# Side-chain replacements in a minibinder against a Betaproteobacteria transporter

The target is a transporter from Betaproteobacteria, or possibly one domain of it.

Target sequence: MSRLIQTSILFVLLTFSAHAEYAEHAKISVQNAWIRPTVPLQKVTGAFMTITSTTAARLVGMTSPVADHVEIHEMLVENDIMKMRAVPSLPLTADKSLELKPGGYHVMLFGLHQQVKAGDSVPLTLIIEDSNKKRTSVTVKAAAKSATAY

Starting binder sequence: QVFEFDPDVIEALKALSKNLSPEEFADLVMEIFMKAADENGKEVEIKIPPEIVKEFEEFKKEEQ

Backbone model:
């Protein structure tokens, strides 16, 4: 009786530990991913999206096969000088959206291998670090939008 | 390195800001910065008129 009970408790504890570990993995949702089209020979462009995570995490990087490198930037103004500045990471608060938008936090793609044409679908890979310091990748397709009417 | 717009570009930006939504104006400003970054191969800094800065900062506050 006692050995059977001890064995059952051990299996339950192992099952609980496995479930707890899986429950800490963030589910990342990306909405409205888009990228600015370029003219021929242009090597720099920007991309934008809204990111939601089910648990606390960090956006720690981004890559794309269409560019030499991708950086997360912020836009700021100091003494009438407008700047873009790379940031190493951005926090994702559980069940809150992070907007990457023109004029705010955004994605910069440098060293484009080819022109981005309106209507193209451009893969962007988000690198997410969870609360356990584990990194995962989420790939989304950014729509290349024509410039809006001004 | 800090760039400045030509006066004609500043006048065009002022006129466009009156006819664009805050989101459309932020997008236009981003396009200008991305083109400047492309020409220089790196991040750029641009001195802009205070009235344009004010509109941009008000847009950012509304989105926070």
């Amino acid at each position: 009786m006692s050995r059977l009970i001890q064995t059952s408790i051990l299996f339950v504890l192992l099952t609980f530990s496995a479930h707890a570990e899986y429950a800490e993995h963030a589910k990342i949702s990306v909405q409205n991913a888009w990228i600015r089209p370029t003219v021929p020979l242009q090597k720099v462009t920007g991309a934008f999206m809204t990111i939601t995570s089910t648990t606390a995490a960090r956006l720690v990087g981004m890559t794309s096969p269409v560019a030499d490198h991708v950086e997360i930037h912020e836009m700021l103004v100091e003494n009438d000088i407008m700047k873009m500045r790379a940031v190493p990471s951005l926090p994702l608060t559980a069940d809150k959206s992070l907007e990457l938008k023109p004029g705010g936090y955004h994605v910069m793609l440098f060293g484009l291998h080819q022109q981005v044409k309106a209507g193209d679908s451009v893969p962007l890979t988000l690198i997410i670090e969870d609360s356990n310091k584990k990194r995962t990748s989420v790939t989304v397709k950014a729509a290349a939008k024509s410039a809006t009417a001004y | 390195q800090v760039f400045e717009f030509d006066p004609d570009v500043i006048e065009a930006l002022k006129a466009l800001s009156k006819n664009l939504s805050p989101e459309e104006f932020a997008d236009l400003v981003m396009e200008i910065f991305m083109k400047a970054a492309d020409e220089n191969g790196k991040e750029v800094e641009i001195k802009i008129p205070p009235e344009i800065v004010k509109e941009f900062e008000e847009f950012k506050k509304e989105e926070q």

All structures here, and all verdicts on binding, are computed rather than measured.

## Round 1: Pro50Arg

Problem: Is predicted binding gained or reduced with Pro50Arg?

Solution: Neither; it is about unchanged. In the binder's third helix, Pro50 only grazes target Asp80, whereas arginine forms a salt bridge with it. Competition from water may cancel the benefit. The starting design stays.

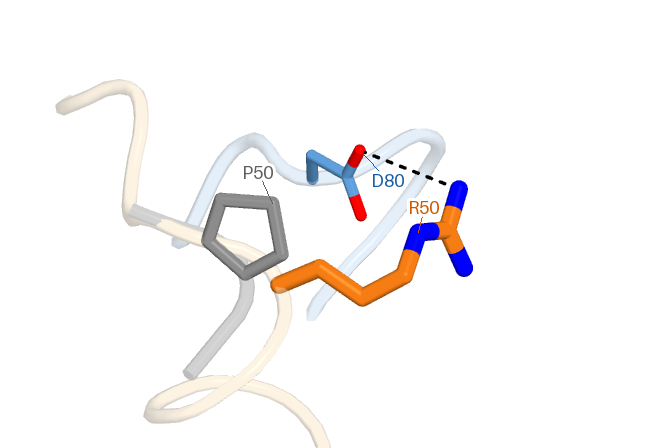
Pro50Arg beside target Asp80, with the old side chain gray, the new one orange and the target blue. Throughout, dashed lines are the polar contacts of just the one model drawn; a bond that most other predictions lack is treated as absent in the text.

## Round 2: Ile46Glu

Problem: How would binding shift if the binder took on Ile46Glu?

Solution: It would likely weaken, so isoleucine stays. This loop residue pairs backbone to backbone with target Met82, and with glutamate no reliable complex emerges. A charge may be poorly tolerated beside that nonpolar target residue.

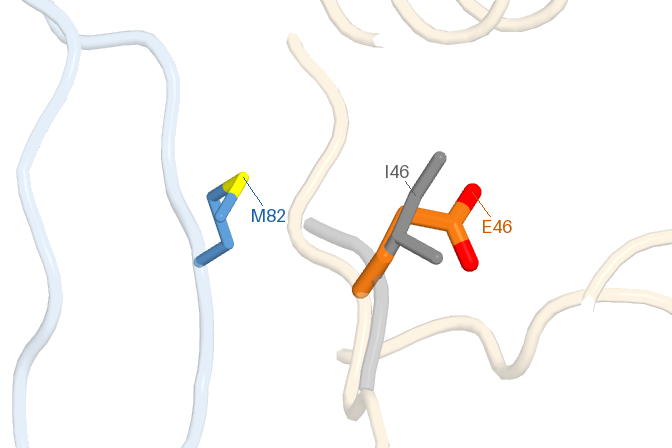
Ile46Glu beside target Met82.

## Round 3: Leu28Met

Problem: Does Leu28Met make the modelled association less stable?

Solution: No, predicted stability is about the same, and leucine stays. From the binder's second helix, Leu28 rests against target Tyr150, while methionine finds no lasting partner. That contact seems to contribute little.

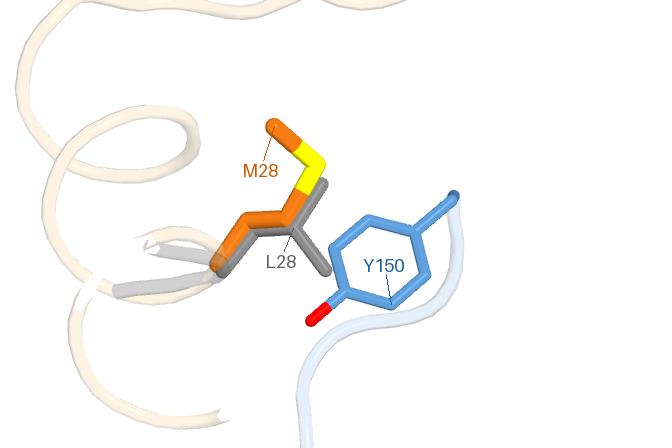
Leu28Met near target Tyr150.

## Round 4: Glu24Gln

Problem: Imagine the best design so far with only Glu24Gln added. How would its affinity compare?

Solution: Predicted affinity is comparable, and the replacement is set aside. Glu24, in the binder's second helix, skims target Tyr150; glutamine lies against both Thr148 and Tyr150. Closer contact with this end of the target apparently adds little.

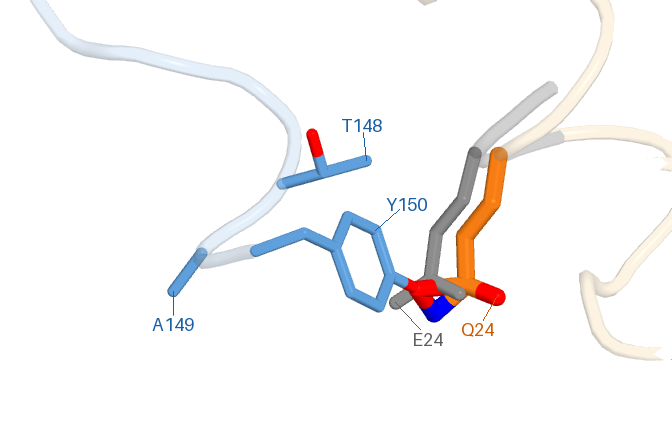
Glu24Gln with target Thr148, Ala149 and Tyr150.

## Round 5: Met30Asn

Problem: Suppose Met30Asn is introduced. What happens to binding?

Solution: Predicted binding increases, making this the best design so far. Met30, in the binder's second helix, touches target Phe48, Met75, Met84, Pro102, Gly103 and His106. Asparagine keeps Phe48, Met75 and Pro102 and adds a hydrogen bond to target Arg36.

Binder Met34 now reaches target Phe48 and Met84, while binder Ala26 eases off target Pro102. The shorter, polar side chain may both satisfy the arginine and make room for its neighbour one turn along.

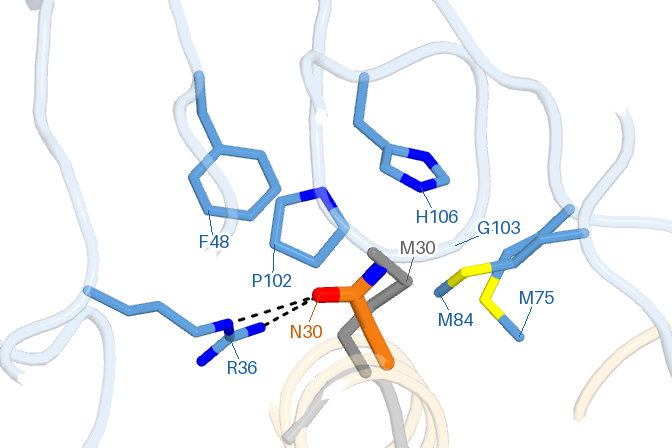
Met30Asn among target Arg36, Phe48, Met75, Met84, Pro102, Gly103 and His106.

## Round 6: Val29Leu/Ala37Ile

Problem: True or false: Val29Leu/Ala37Ile and the best design so far are predicted to bind about equally?

Solution: False; the variant is predicted to bind better, and both second-helix replacements are carried forward. Leucine meets target Met82 as valine does, and isoleucine reaches target Met84 where alanine has no stable contact.

Binder Lys42 also gains target Glu71 and Phe110, and binder Glu43 leaves the like-charged Glu71, though some packing on target Ile81 and Met75 is lost. Larger nonpolar groups may cover the methionines better, but neither replacement can be credited alone.

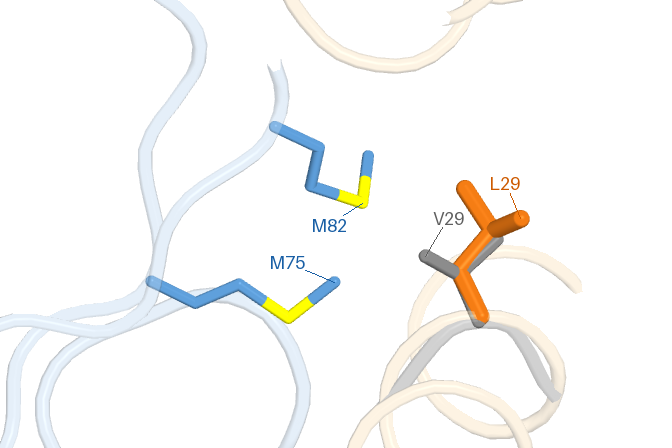
Val29Leu with target Met75 and Met82.

## Round 7: Leu29Gln

Problem: Does Leu29Gln raise or reduce predicted binding?

Solution: It reduces predicted binding sharply, so leucine stays. Binder Leu29 sits against target Met82, whereas the glutamine variant has no dependable placement. Burying a polar amide against methionine is probably costly.

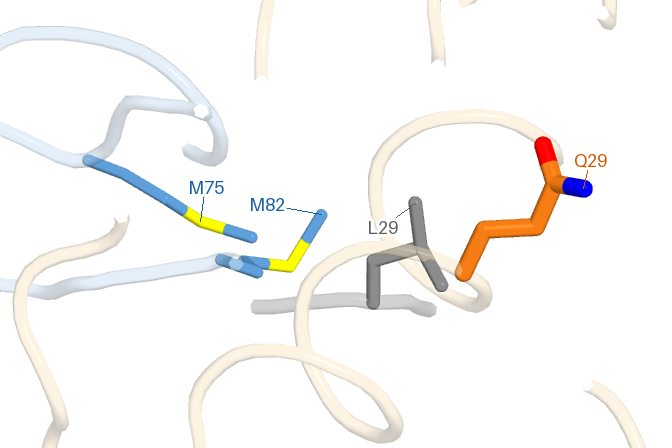
Leu29Gln laid onto the earlier design's pose, with target Met75 and Met82.

## Round 8: Asp27Asn/Asp38Arg

Problem: How would binding respond to Asp27Asn/Asp38Arg?

Solution: It would likely weaken greatly, and both second-helix aspartates stay. Asparagine trades binder Asp27's salt bridge to target Arg36 for a hydrogen bond and loses the bonds to target Thr148 and Tyr150. Binder Asp38 hydrogen-bonds to the backbone of target Lys43 and Val44; arginine merely leans on target Gln42.

Removing negative charge probably suits this basic region poorly, although the two effects cannot be separated.

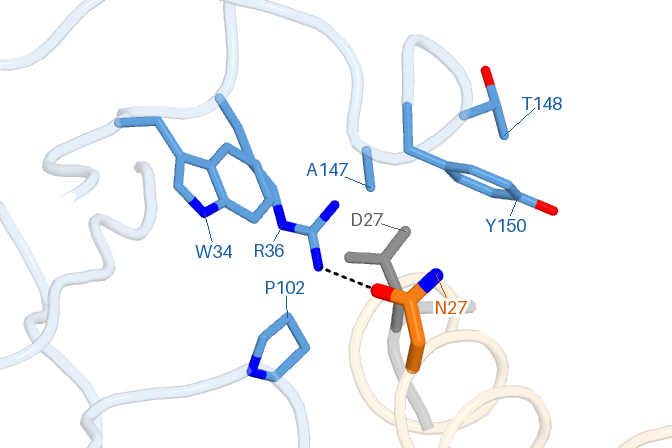
Asp27Asn with target Trp34, Arg36, Pro102, Ala147, Thr148 and Tyr150.

## Round 9: Leu28Phe

Problem: Does Leu28Phe destabilize the modelled complex?

Solution: Yes, predicted stability falls steeply, and leucine stays. Binder Leu28 touches target Tyr150 and shares a backbone hydrogen bond with it; phenylalanine leaves the docking uncertain. Since methionine gives up the contact harmlessly in round 3, the rigid ring's bulk is the likelier cause.

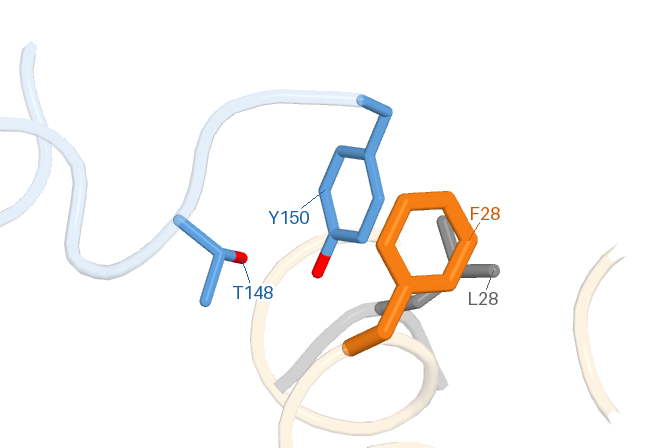
Leu28Phe laid onto the earlier design's pose, with target Thr148 and Tyr150.

## Round 10: Ile46Val

Problem: Picture a binder differing from the best design so far only by Ile46Val. How would its affinity compare?

Solution: Expected affinity is roughly unchanged, and isoleucine stays. Valine preserves the backbone hydrogen bond with target Met82. Taken with the glutamate result, this suggests that a branched, nonpolar residue supports the pairing.

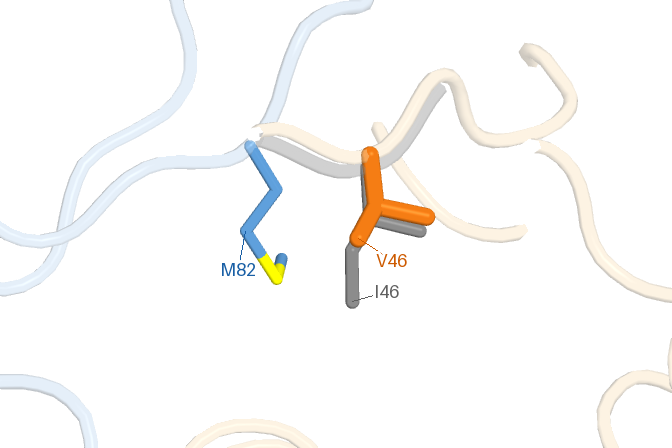
Ile46Val beside target Met82.

## Round 11: Leu29Ala/Lys60Asn

Problem: What happens to binding when Leu29Ala/Lys60Asn is introduced?

Solution: Predicted binding decreases greatly, and neither replacement is kept. Alanine loses leucine's contact with target Met82. In the binder's third helix, asparagine loses lysine's hydrogen bonds to the backbone of target Met75 and Gly103. The binder also docks differently. Both new side chains may be too short, but their shares of the loss are unknown.

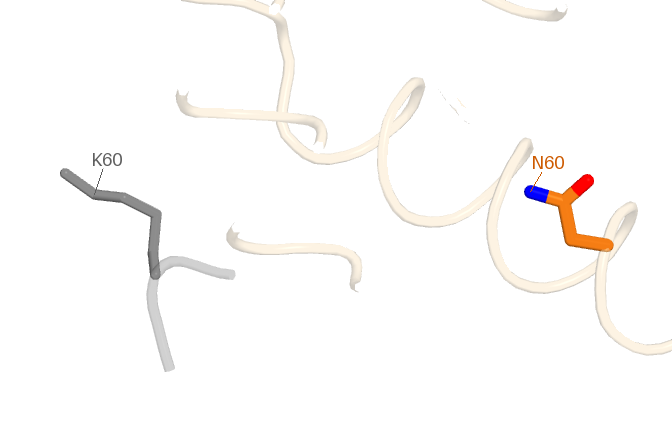
Lys60Asn, with the old binder laid onto the new pose and no target residue near enough to draw.

## Round 12: Ile37Pro

Problem: True or false: Ile37Pro leaves predicted binding about equal?

Solution: False; the variant is predicted to bind far worse, so isoleucine stays. The contact with target Met84 disappears, and binder Asp38 lets go of target Gln42 and Lys43. Alanine also lacks a stable contact here, so proline probably does further harm by distorting the helix.

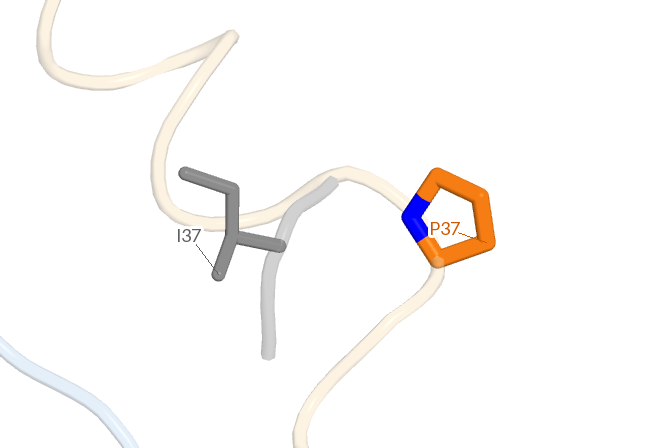
Ile37Pro, with the old binder laid onto the new pose and no target residue near enough to draw.

## Round 13: Ala26Lys

Problem: Is predicted binding gained or reduced with Ala26Lys?

Solution: It is greatly reduced in the prediction, and alanine stays. In the binder's second helix, Ala26 just brushes target Pro102 and Gly103; lysine yields no trustworthy arrangement. A long, positive side chain may crowd this loop or repel target Lys101.

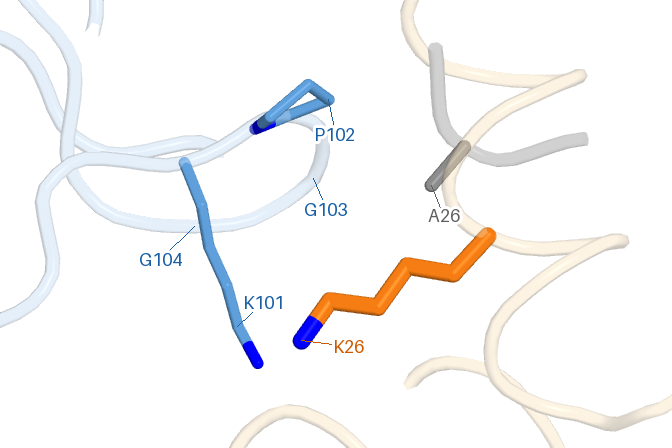
Ala26Lys with target Lys101, Pro102, Gly103 and Gly104.

## Round 14: Glu45Arg

Problem: How would binding shift with Glu45Arg?

Solution: It would probably not shift, and glutamate stays. This binder loop residue lies against target Ile81 and Lys83. Arginine keeps the former contact but brings like charge near the latter, and binder Leu28 slips off target Tyr150. Water may screen the repulsion.

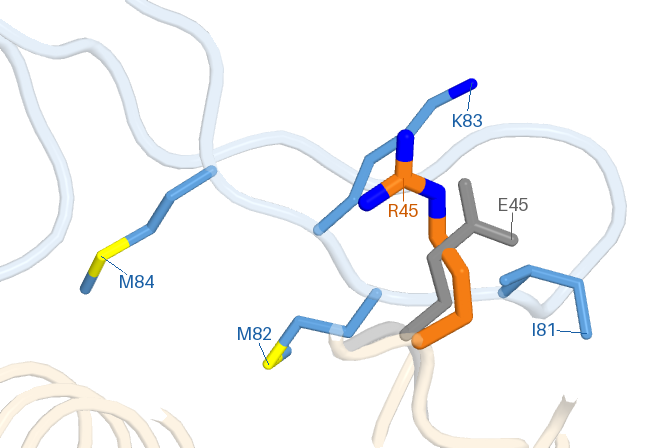
Glu45Arg with target Ile81, Met82, Lys83 and Met84.

## Round 15: Met34Ser

Problem: Does Met34Ser make the modelled association less stable?

Solution: Yes, it is predicted to be much less stable, so methionine stays. From the second helix, binder Met34 nestles among target Thr45, Gly46, Phe48, Met84 and Met108. Serine makes only glancing contacts, probably leaving this largely nonpolar hollow unfilled. Contacts with target Tyr150 also disappear.

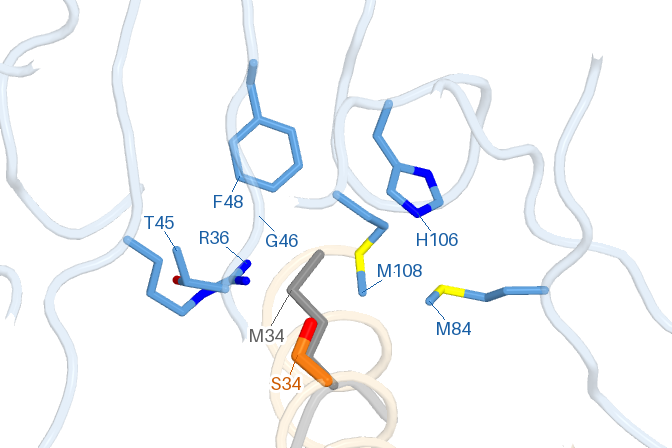
Met34Ser among target Arg36, Thr45, Gly46, Phe48, Met84, His106 and Met108.

## Round 16: Lys42His

Problem: Imagine Lys42His as the only change to the best design so far. How would affinity compare?

Solution: Computed affinity is comparable, and lysine stays. This binder loop residue forms a salt bridge with target Glu71 and touches target Phe110. Histidine holds neither, suggesting that both contacts are dispensable.

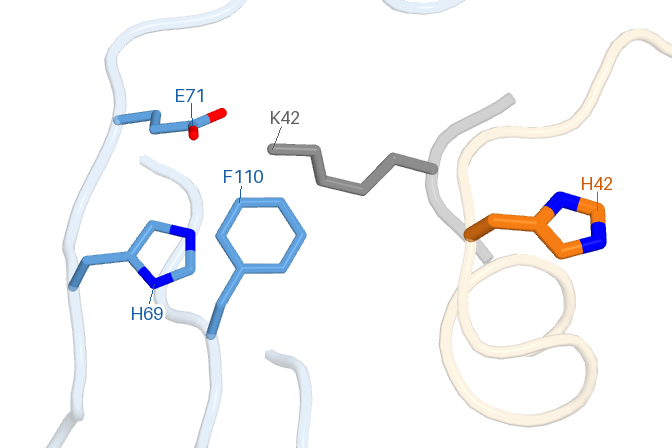
Lys42His with target His69, Glu71 and Phe110.

## Round 17: Phe33Met

Problem: Suppose Phe33Met is introduced. What happens to binding?

Solution: Predicted binding increases, and the replacement is kept. Both side chains reach from the second helix to target Met82, Lys83 and Met84, so their own contacts do not explain the gain.

Nearby, binder Glu45 gains a salt bridge to target Lys83 and binder Ile46 settles against target Met82, while binder Phe56 leaves it and hydrogen bonds to target Tyr150 lapse. Flexible methionine may let the binder's loop fit more closely.

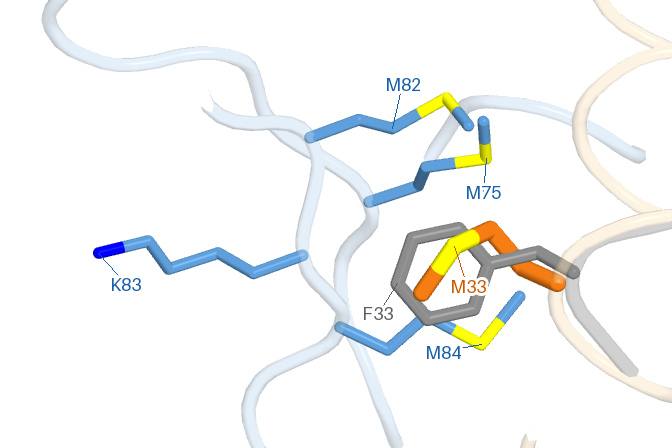
Phe33Met with target Met75, Met82, Lys83 and Met84.

## Met30Asn/Val29Leu/Ala37Ile/Phe33Met together

The best design overall carries these four replacements and is predicted to bind far better than the start, with a confidently modelled interface.

Final sequence: QVFEFDPDVIEALKALSKNLSPEEFADLLNEIMMKAIDENGKEVEIKIPPEIVKEFEEFKKEEQ

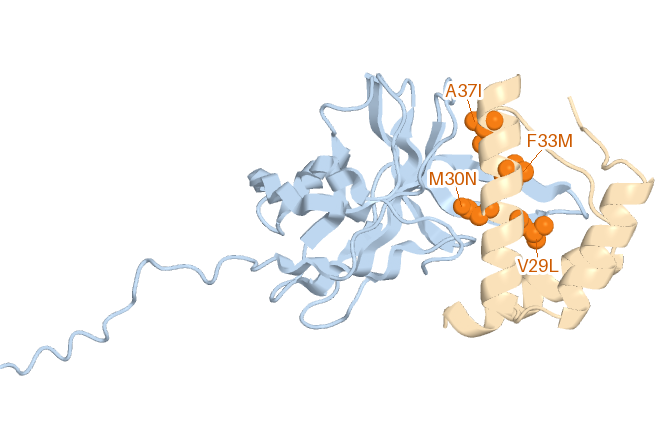
The final complex, with the target pale blue, the binder pale orange and side chains that differ from the start as orange spheres.

## What does this target want from a binder?

The predictions favor a helix that lays nonpolar side chains on the target's methionine-rich strands. Binder Leu29, Met33 and Ile37 cover target Met82 and Met84, and binder Met34 fills the space by target Phe48 and Met108.

Beside these, they favor well-placed polar groups: binder Asn30 and Asp27 facing target Arg36, and binder Asp38 and Lys60 bonding to the target's backbone, though the last three are tested only in paired replacements. At binder position 46, isoleucine or valine suits the backbone pairing with target Met82.

They disfavor small or polar substitutes at binder positions 29 and 34, lysine at 26, phenylalanine at 28, proline at 37, glutamate at 46 and the joint loss of the aspartates at 27 and 38. The changes in charge tried at binder positions 24, 42, 45 and 50 make little predicted difference.